# Substitutions in a minibinder against a Bacteroidota DNA helicase

Target sequence: MNRKNMDMLAGRLRQLGFSEDIQYRLLANVCFAPAHFEIEHQMLVGADRCKFSVHCVRGDQDLYDAIYFIACLRKLPETPSDLSGIDASMHKIDWQALYQGKEGLVLGDPVQDTYIIADLLQEAINFDKDGLVRYKHWSGTSLEEMVPNLGYLKTQFEISQRFYLIDQQSPINFGDAMRFLQSRWLERRMNADRKLLLKSNSGRQGGHLLKKRLRHNRRLNTNNS

Starting binder sequence: SLEEELRRIKREAVDVMYDYLDAKEEHGEDSPEAQELKREIIRLMREAIRVKIEIIREARRNR

Predicted complex (target, then binder):
Amino acid sequence: MNRKNMDMLAGRLRQLGFSEDIQYRLLANVCFAPAHFEIEHQMLVGADRCKFSVHCVRGDQDLYDAIYFIACLRKLPETPSDLSGIDASMHKIDWQALYQGKEGLVLGDPVQDTYIIADLLQEAINFDKDGLVRYKHWSGTSLEEMVPNLGYLKTQFEISQRFYLIDQQSPINFGDAMRFLQSRWLERRMNADRKLLLKSNSGRQGGHLLKKRLRHNRRLNTNNS
Amino acid sequence: SLEEELRRIKREAVDVMYDYLDAKEEHGEDSPEAQELKREIIRLMREAIRVKIEIIREARRNR
Repeated sequence: MNRKNMDMLAGRLRQLGFSEDIQYRLLANVCFAPAHFEIEHQMLVGADRCKFSVHCVRGDQDLYDAIYFIACLRKLPETPSDLSGIDASMHKIDWQALYQGKEGLVLGDPVQDTYIIADLLQEAINFDKDGLVRYKHWSGTSLEEMVPNLGYLKTQFEISQRFYLIDQQSPINFGDAMRFLQSRWLERRMNADRKLLLKSNSGRQGGHLLKKRLRHNRRLNTNNS
Repeated sequence: SLEEELRRIKREAVDVMYDYLDAKEEHGEDSPEAQELKREIIRLMREAIRVKIEIIREARRNR
């Protein structure tokens, strides 16, 4: 019966790092018979947020299994002080009220809502060179398509990976997956910093001075021979 | 407490969800038995959401 399948699956999900309510969350999906569904989990460690999406599918004989999870680490630096005004303004937006309207009054004036959002986005573009404020407040919202180049901005603040749960003798748990992504983030930052250093050296001083030195040494060698 | 009530509602819902899955397999999804249990699941889920909202509201008032 499905009870044994659910108990085993819930046990595996607890071993990943889900809390004690996982039985409820699992059954709330399975009872409505989806061919597949996702269960989310989040970990916050300091400024690091990692979101996990566990993908479950219905297999043969209506037995469910968890196939993989996608882990996405978000690394947000502190908001610079020159952006604190824009950041504070974005915190004041009541996204729920914008979509539901006020009780007794449906704000069906998309022009005014568009002006508010457009003004904030334009201000963020003008002052938010690294895209921190735009990413922080619009990524993951229903309006994220309005943010130019959001896919690139996500690469500046996120790193993600799929981790398979089937065909694994000892699948990685959420804590270890987060630590793995933190290590990958650091490696990516170090590689980017190395590239900037090499570009600065070759473009200004290193290449030009090295070229002069090599030519000078050739002249000396032929003269001294 | 509201936290204890939420846990109780969730435990009750799990029991009803298992009964629903059994009824669906034995009698079919369209059976009166399965449909009654499905309605009870929906009622319990709505009650859990209502209690969770009240927990959030209480936390905001006490800050």

All structures and binding changes described here came from computational prediction, and none was measured.

## Candidate 1: p.Ala13Arg + p.Val14Ala

Carrying p.Ala13Arg + p.Val14Ala, the binder was predicted to interact with the target far more weakly than the starting design, which remained the template (the best design so far). In the binder's first helix, Ala13 had rested against target Tyr24, and Val14 against target Gln23, Tyr24 and Leu27. The candidate could not be placed reliably on the target. Arginine may have crowded a snug site, or alanine may have left a hollow, but their effects could not be separated.

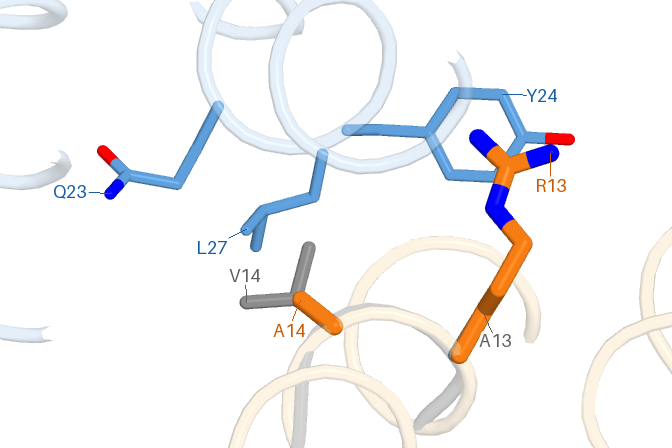
The p.Ala13Arg + p.Val14Ala candidate laid onto the template's pose, with old side chains in gray, new ones in orange and target Gln23, Tyr24 and Leu27 in blue. Throughout, dashed lines are the polar contacts of just the one model drawn; the text counts only contacts that most of the models share.

## Candidate 2: p.Val14Pro

The substitution p.Val14Pro seemed to diminish predicted affinity sharply and was discarded. Valine's packing against target Gln23, Tyr24 and Leu27 gave way to an uncertain binding arrangement. Proline lacks the backbone amide hydrogen that a helix needs, so it may have distorted the first helix as well as changing the fit.

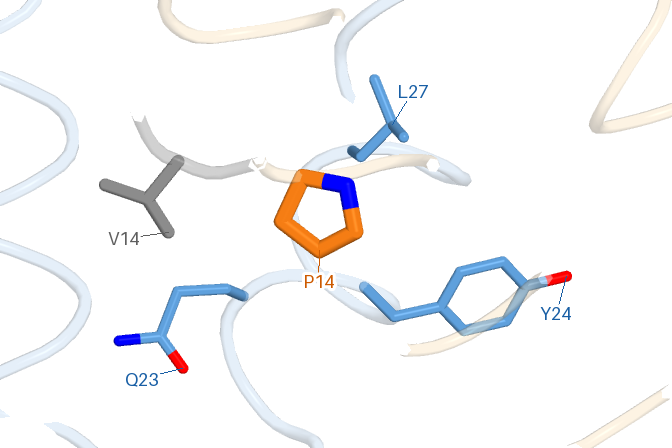
The p.Val14Pro substitution beside target Gln23, Tyr24 and Leu27.

## Candidate 3: p.Ala13Pro + p.Ile42Phe

In the prediction, p.Ala13Pro + p.Ile42Phe left the binder holding the target far less tightly, and the template was kept. Binder Ala13 had lain against target Tyr24, while Ile42, in the second helix, had only grazed target Phe32. No dependable pose emerged. Another proline in the first helix was a plausible cause, although the bulkier phenylalanine could have contributed.

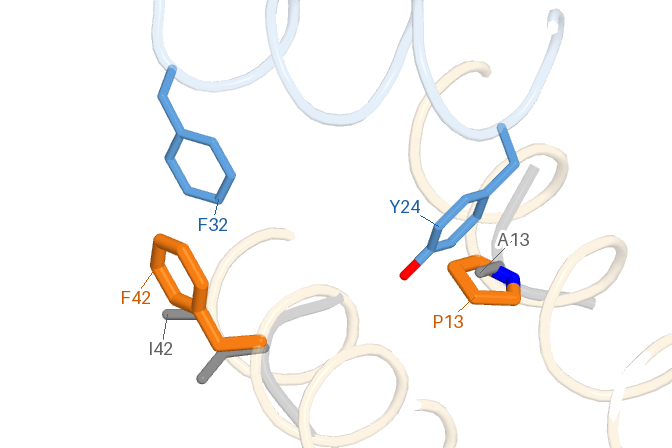
The p.Ala13Pro + p.Ile42Phe candidate laid onto the template's pose, near target Tyr24 and Phe32.

## Candidate 4: p.Tyr18Glu + p.Asp19Glu

The pair p.Tyr18Glu + p.Asp19Glu greatly weakened computed binding and was set aside. Binder Tyr18, in the first helix, had packed against target Arg3, Met6 and Leu27 and hydrogen-bonded to target Asp7 and Gln23. Its neighbour Asp19 had merely brushed target Arg3. The candidate's position on the target was unresolved. Replacing the ring with a negative charge near target Asp7 was probably the more damaging change, though it was not tested alone.

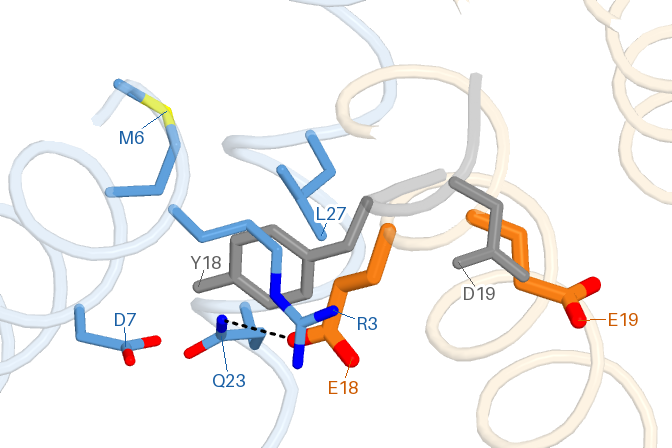
The p.Tyr18Glu + p.Asp19Glu substitutions with target Arg3, Met6, Asp7, Gln23 and Leu27.

## Candidate 5: p.Lys10Gln

The p.Lys10Gln form of the binder was predicted to grip the target more tightly and became the template. Lys10, in the first helix, had formed a salt bridge with target Asp21 and packed against target Tyr24. Glutamine gave up the bridge but kept the packing, and binder Leu21 gained contact with target Met1. These contacts did not clearly explain the improvement. Exposed salt bridges often contribute little, because their charges are already well solvated by water.

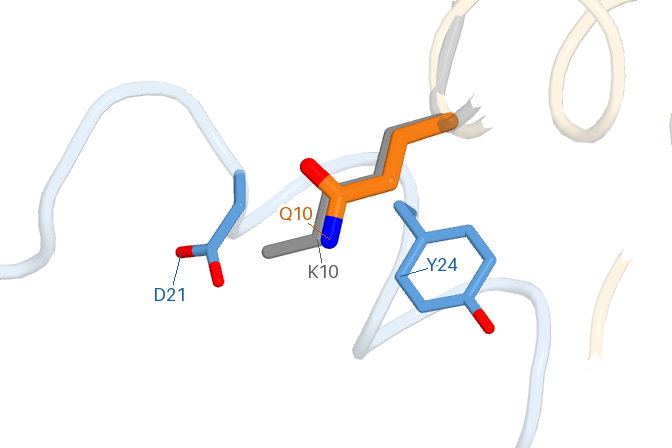
The p.Lys10Gln substitution near target Asp21 and Tyr24, with the old binder laid onto the new pose.

## Candidate 6: p.Tyr18Phe

With p.Tyr18Phe, the binder formed a weaker modelled interaction than the template, which was retained. Phenylalanine preserved the ring's packing against target Arg3, Met6 and Leu27 but lost the hydrogen bonds to target Asp7 and Gln23. Since the two side chains differ only by a hydroxyl, this comparison suggested that the polar tip of tyrosine contributed to binding.

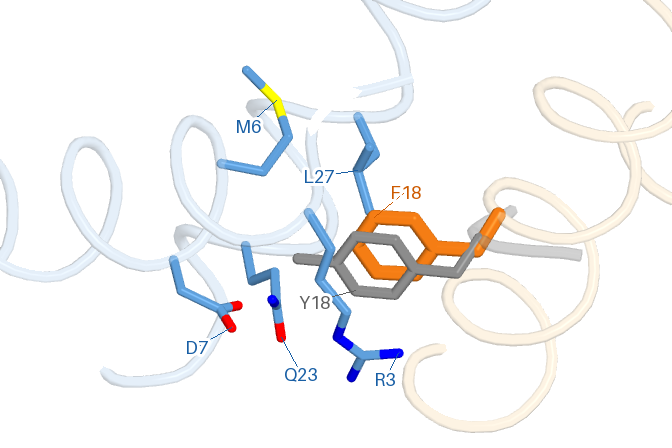
The p.Tyr18Phe substitution among target Arg3, Met6, Asp7, Gln23 and Leu27.

## Candidate 7: p.Met17Tyr + p.Arg63Ala

Together, p.Met17Tyr + p.Arg63Ala appeared to reduce computed affinity severely and were not adopted. Binder Met17 had fitted from the first helix among target Tyr24, Leu27, Ala28 and Cys31, while Arg63, at the binder's C-terminus, had touched target His91. No convincing complex was obtained. A rigid ring may not have fitted where flexible methionine did, but shortening the terminal arginine could also have mattered.

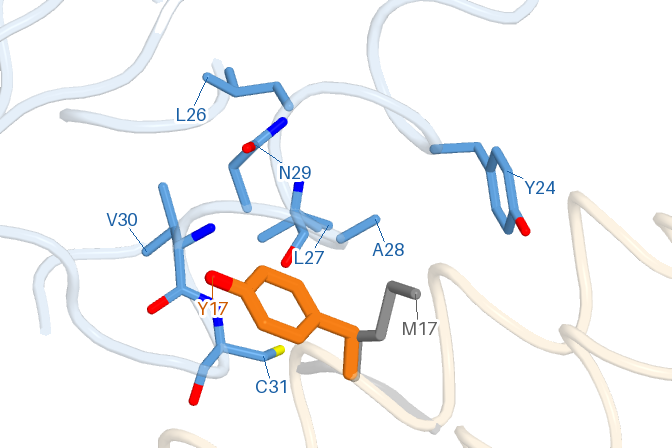
The p.Met17Tyr substitution laid onto the template's pose, near target Tyr24, Leu27, Ala28 and Cys31.

## Candidate 8: p.Tyr18Arg

According to the model, p.Tyr18Arg left the binder much more loosely attached, so tyrosine stayed. Arginine made a salt bridge with target Asp7 and kept the hydrogen bond to target Gln23. However, it lost the packing on target Met6 and Leu27 and lay against the like-charged target Arg3.

The binder also shifted. Its Met17 left target Tyr24 and Ala28 and met Met6, its Val14 lost target Leu27, and its Leu21 gained target Asn2 and Arg3. The new salt bridge apparently could not offset the repulsion and disturbed packing.

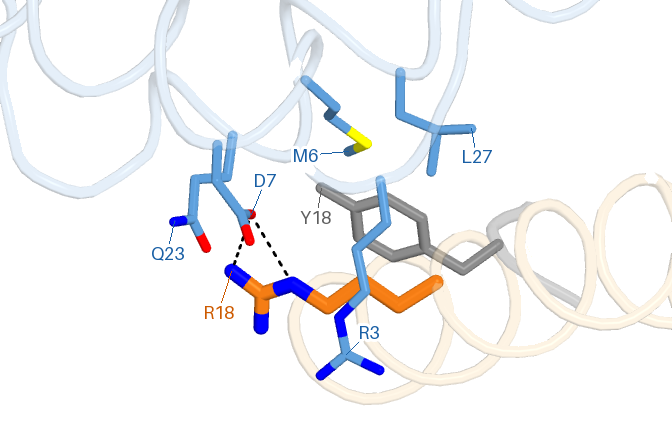
The p.Tyr18Arg substitution with target Arg3, Met6, Asp7, Gln23 and Leu27.

## Candidate 9: p.Val14Gln + p.Arg57Met

The combination p.Val14Gln + p.Arg57Met markedly weakened predicted binding and was dropped. Binder Val14 had sat against target Gln23, Tyr24 and Leu27, whereas Arg57, in the second helix, had made no lasting target contact. The candidate had no trustworthy placement. Suspicion therefore fell mainly on glutamine, which is longer and more polar than valine, though an indirect effect from position 57 remained possible.

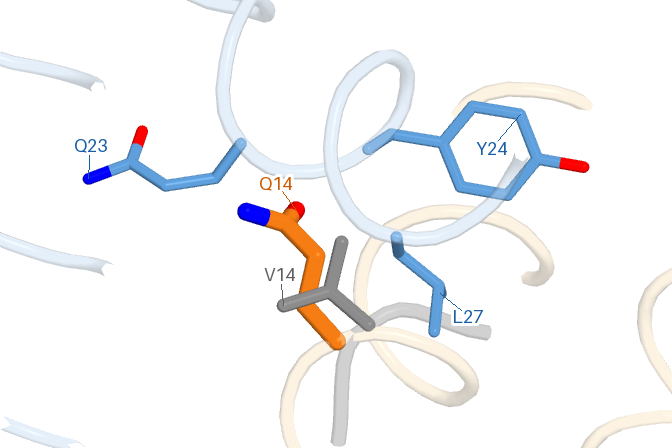
The p.Val14Gln substitution beside target Gln23, Tyr24 and Leu27.

## Candidate 10: p.Tyr20Trp + p.Asp22Tyr

The p.Tyr20Trp + p.Asp22Tyr form was expected to grip the target far less tightly and did not replace the template. In the binder's first helix, Tyr20 had packed against target Cys31, and Asp22 had formed a salt bridge with target Arg3. How the candidate would dock was unclear. The added bulk, the lost charge pairing or both could have been responsible.

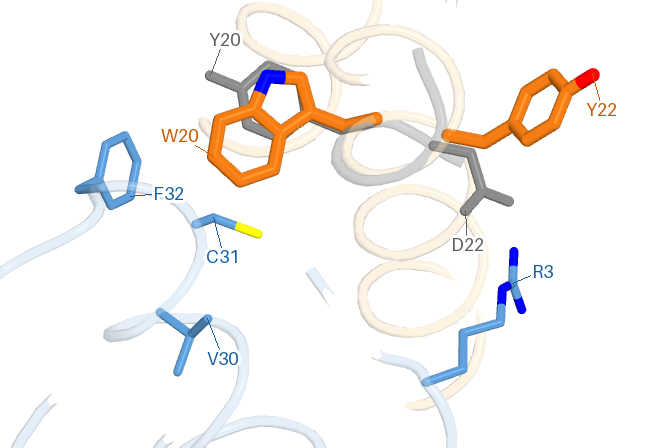
The p.Tyr20Trp + p.Asp22Tyr candidate laid onto the template's pose, near target Arg3, Val30, Cys31 and Phe32.

## Candidate 11: p.Met17Gln + p.Arg60Lys

Bearing p.Met17Gln + p.Arg60Lys, the binder had a far weaker predicted interaction than the template, which again stood. Binder Met17 had nestled among target Tyr24, Leu27, Ala28 and Cys31, while Arg60, late in the second helix, had scarcely reached target Lys92. The model settled on no reliable arrangement. Glutamine resembles methionine in size, but burying its amide in this largely nonpolar patch would be costly, making it a likelier cause than the conservative change to lysine.

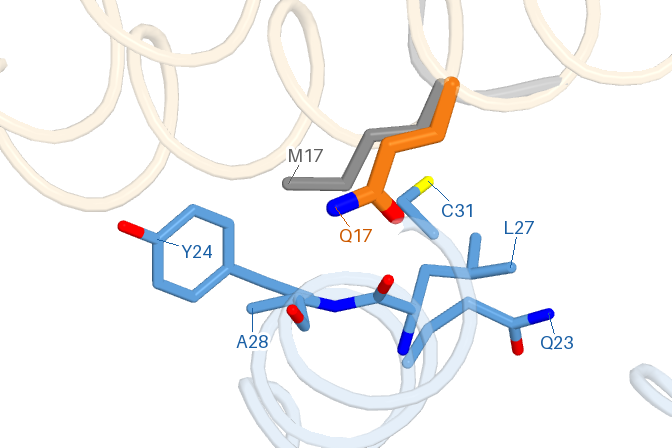
The p.Met17Gln substitution laid onto the template's pose, among target Gln23, Tyr24, Leu27, Ala28 and Cys31.

## Candidate 12: p.Ile56Ala + p.Arg60Asn

The pair p.Ile56Ala + p.Arg60Asn seemed to enhance modelled affinity and joined p.Lys10Gln in the new template. Both positions lay toward the end of the binder's second helix. Ile56 had made glancing contact with target Asp94, and alanine instead lightly touched target Ala97 and Leu98. Arg60 had skimmed target Lys92, whereas asparagine hydrogen-bonded to the backbone of target Asp94.

Smaller side chains may have let the helix settle against the target, and removing a positive charge near target Lys92 may have helped. Neither substitution could be credited alone.

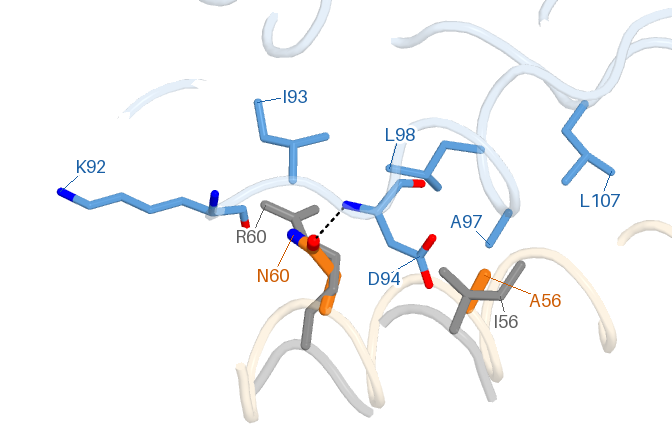
The p.Ile56Ala + p.Arg60Asn substitutions near target Lys92, Asp94, Ala97 and Leu98.

## Candidate 13: p.Leu21Glu + p.Ala48Glu

Judging by the prediction, p.Leu21Glu + p.Ala48Glu left the binder less tightly bound, and neither was carried forward. Binder Leu21, in the first helix, had packed against target Val30 and Cys31. Glutamate instead lay against target Met1 and hydrogen-bonded to its backbone. In the second helix, Glu48 packed against target Tyr24, which alanine had hardly reached.

The pose moved: binder Tyr18 lost target Met6, and binder Tyr20 exchanged target Cys31 for Phe32. The new contacts were apparently worth less than the nonpolar packing they displaced.

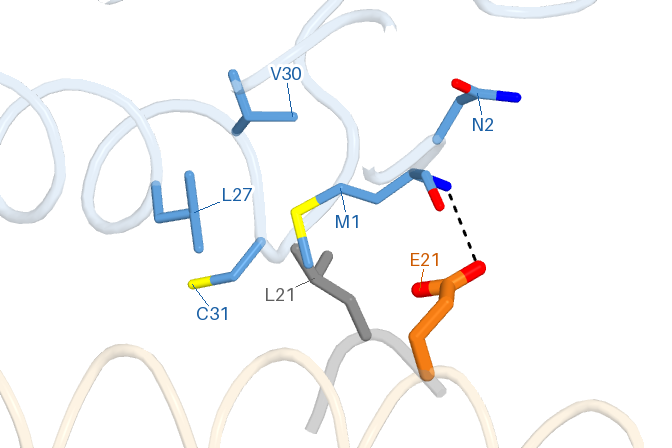
The p.Leu21Glu substitution with target Met1, Val30 and Cys31.

## Candidate 14: p.Tyr18Arg

Introduced into the updated template, p.Tyr18Arg greatly weakened computed binding and was again rejected. Here tyrosine had packed against target Arg3, Met6 and Leu27 and hydrogen-bonded to target Gln23. Arginine paired with target Asp7, but of the old partners it kept only the like-charged Arg3.

As the binder shifted, its Met17 again traded target Tyr24 and Ala28 for Met6, and its Tyr20 lost target Cys31. Binder Ile42 and Met45 gained target Phe32 and Leu27, respectively. The repeated displacement suggested that tyrosine helped hold the first helix in register.

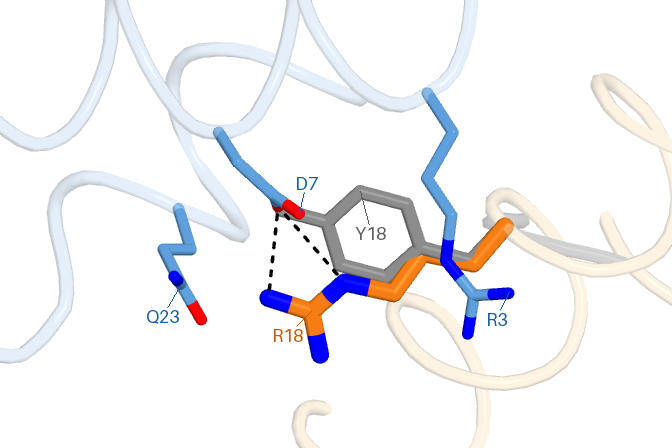
The p.Tyr18Arg substitution near target Arg3, Asp7 and Gln23, with the old binder laid onto the new pose.

## Candidate 15: p.Gln35Arg

The p.Gln35Arg form was predicted to grip the target about as tightly as the template, which was kept. Neither glutamine nor arginine at this position in the binder's second helix made steady contact with the target, so the added charge presumably had little to act on.

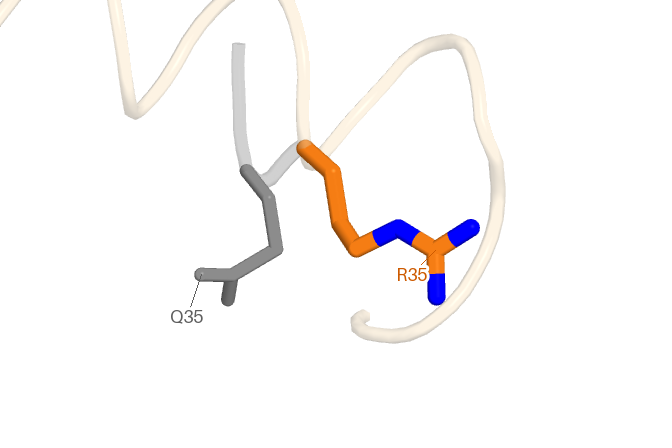
The p.Gln35Arg substitution, with no target residue close enough to be drawn.

## The resulting design

The best design was candidate 12, carrying p.Lys10Gln + p.Ile56Ala + p.Arg60Asn. Its interface was modelled with confidence, and its predicted binding was far stronger than that of the starting binder.

Final binder sequence: SLEEELRRIQREAVDVMYDYLDAKEEHGEDSPEAQELKREIIRLMREAIRVKIEIAREANRNR

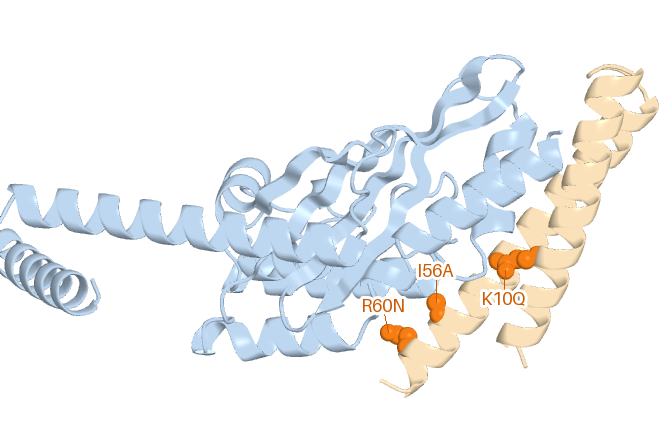
The final complex, with the target in pale blue, the binder in pale orange and the side chains changed by p.Lys10Gln + p.Ile56Ala + p.Arg60Asn as orange spheres.

## What the target wanted from a binder

The predictions favored a closely fitted, largely nonpolar face on the binder's first helix, covering the target from Gln23 to Cys31. Small Ala13, compact Val14, flexible Met17, aromatic Tyr20 and aliphatic Leu21 supplied it, although most were tested only in paired substitutions. The evidence was clearest for binder Tyr18, which offered a ring for target Arg3, Met6 and Leu27 together with a hydrogen bond to target Gln23. At binder position 10, neutral glutamine against target Tyr24 was preferred to lysine.

Farther along the binder, the favored pairing was small Ala56 with short, polar Asn60, the latter bonding to the backbone of target Asp94. In the final model, binder Arg63 also formed a salt bridge with Asp94 and a hydrogen bond to the backbone of target His91. Binder Lys38, Ile49 and Ile53 packed against target Phe32, Leu105 and Leu107, respectively, but were never varied.

The predictions argued against proline in the first helix, added bulk or polarity on its nonpolar face, and a charged residue at position 18, even one that gained a salt bridge.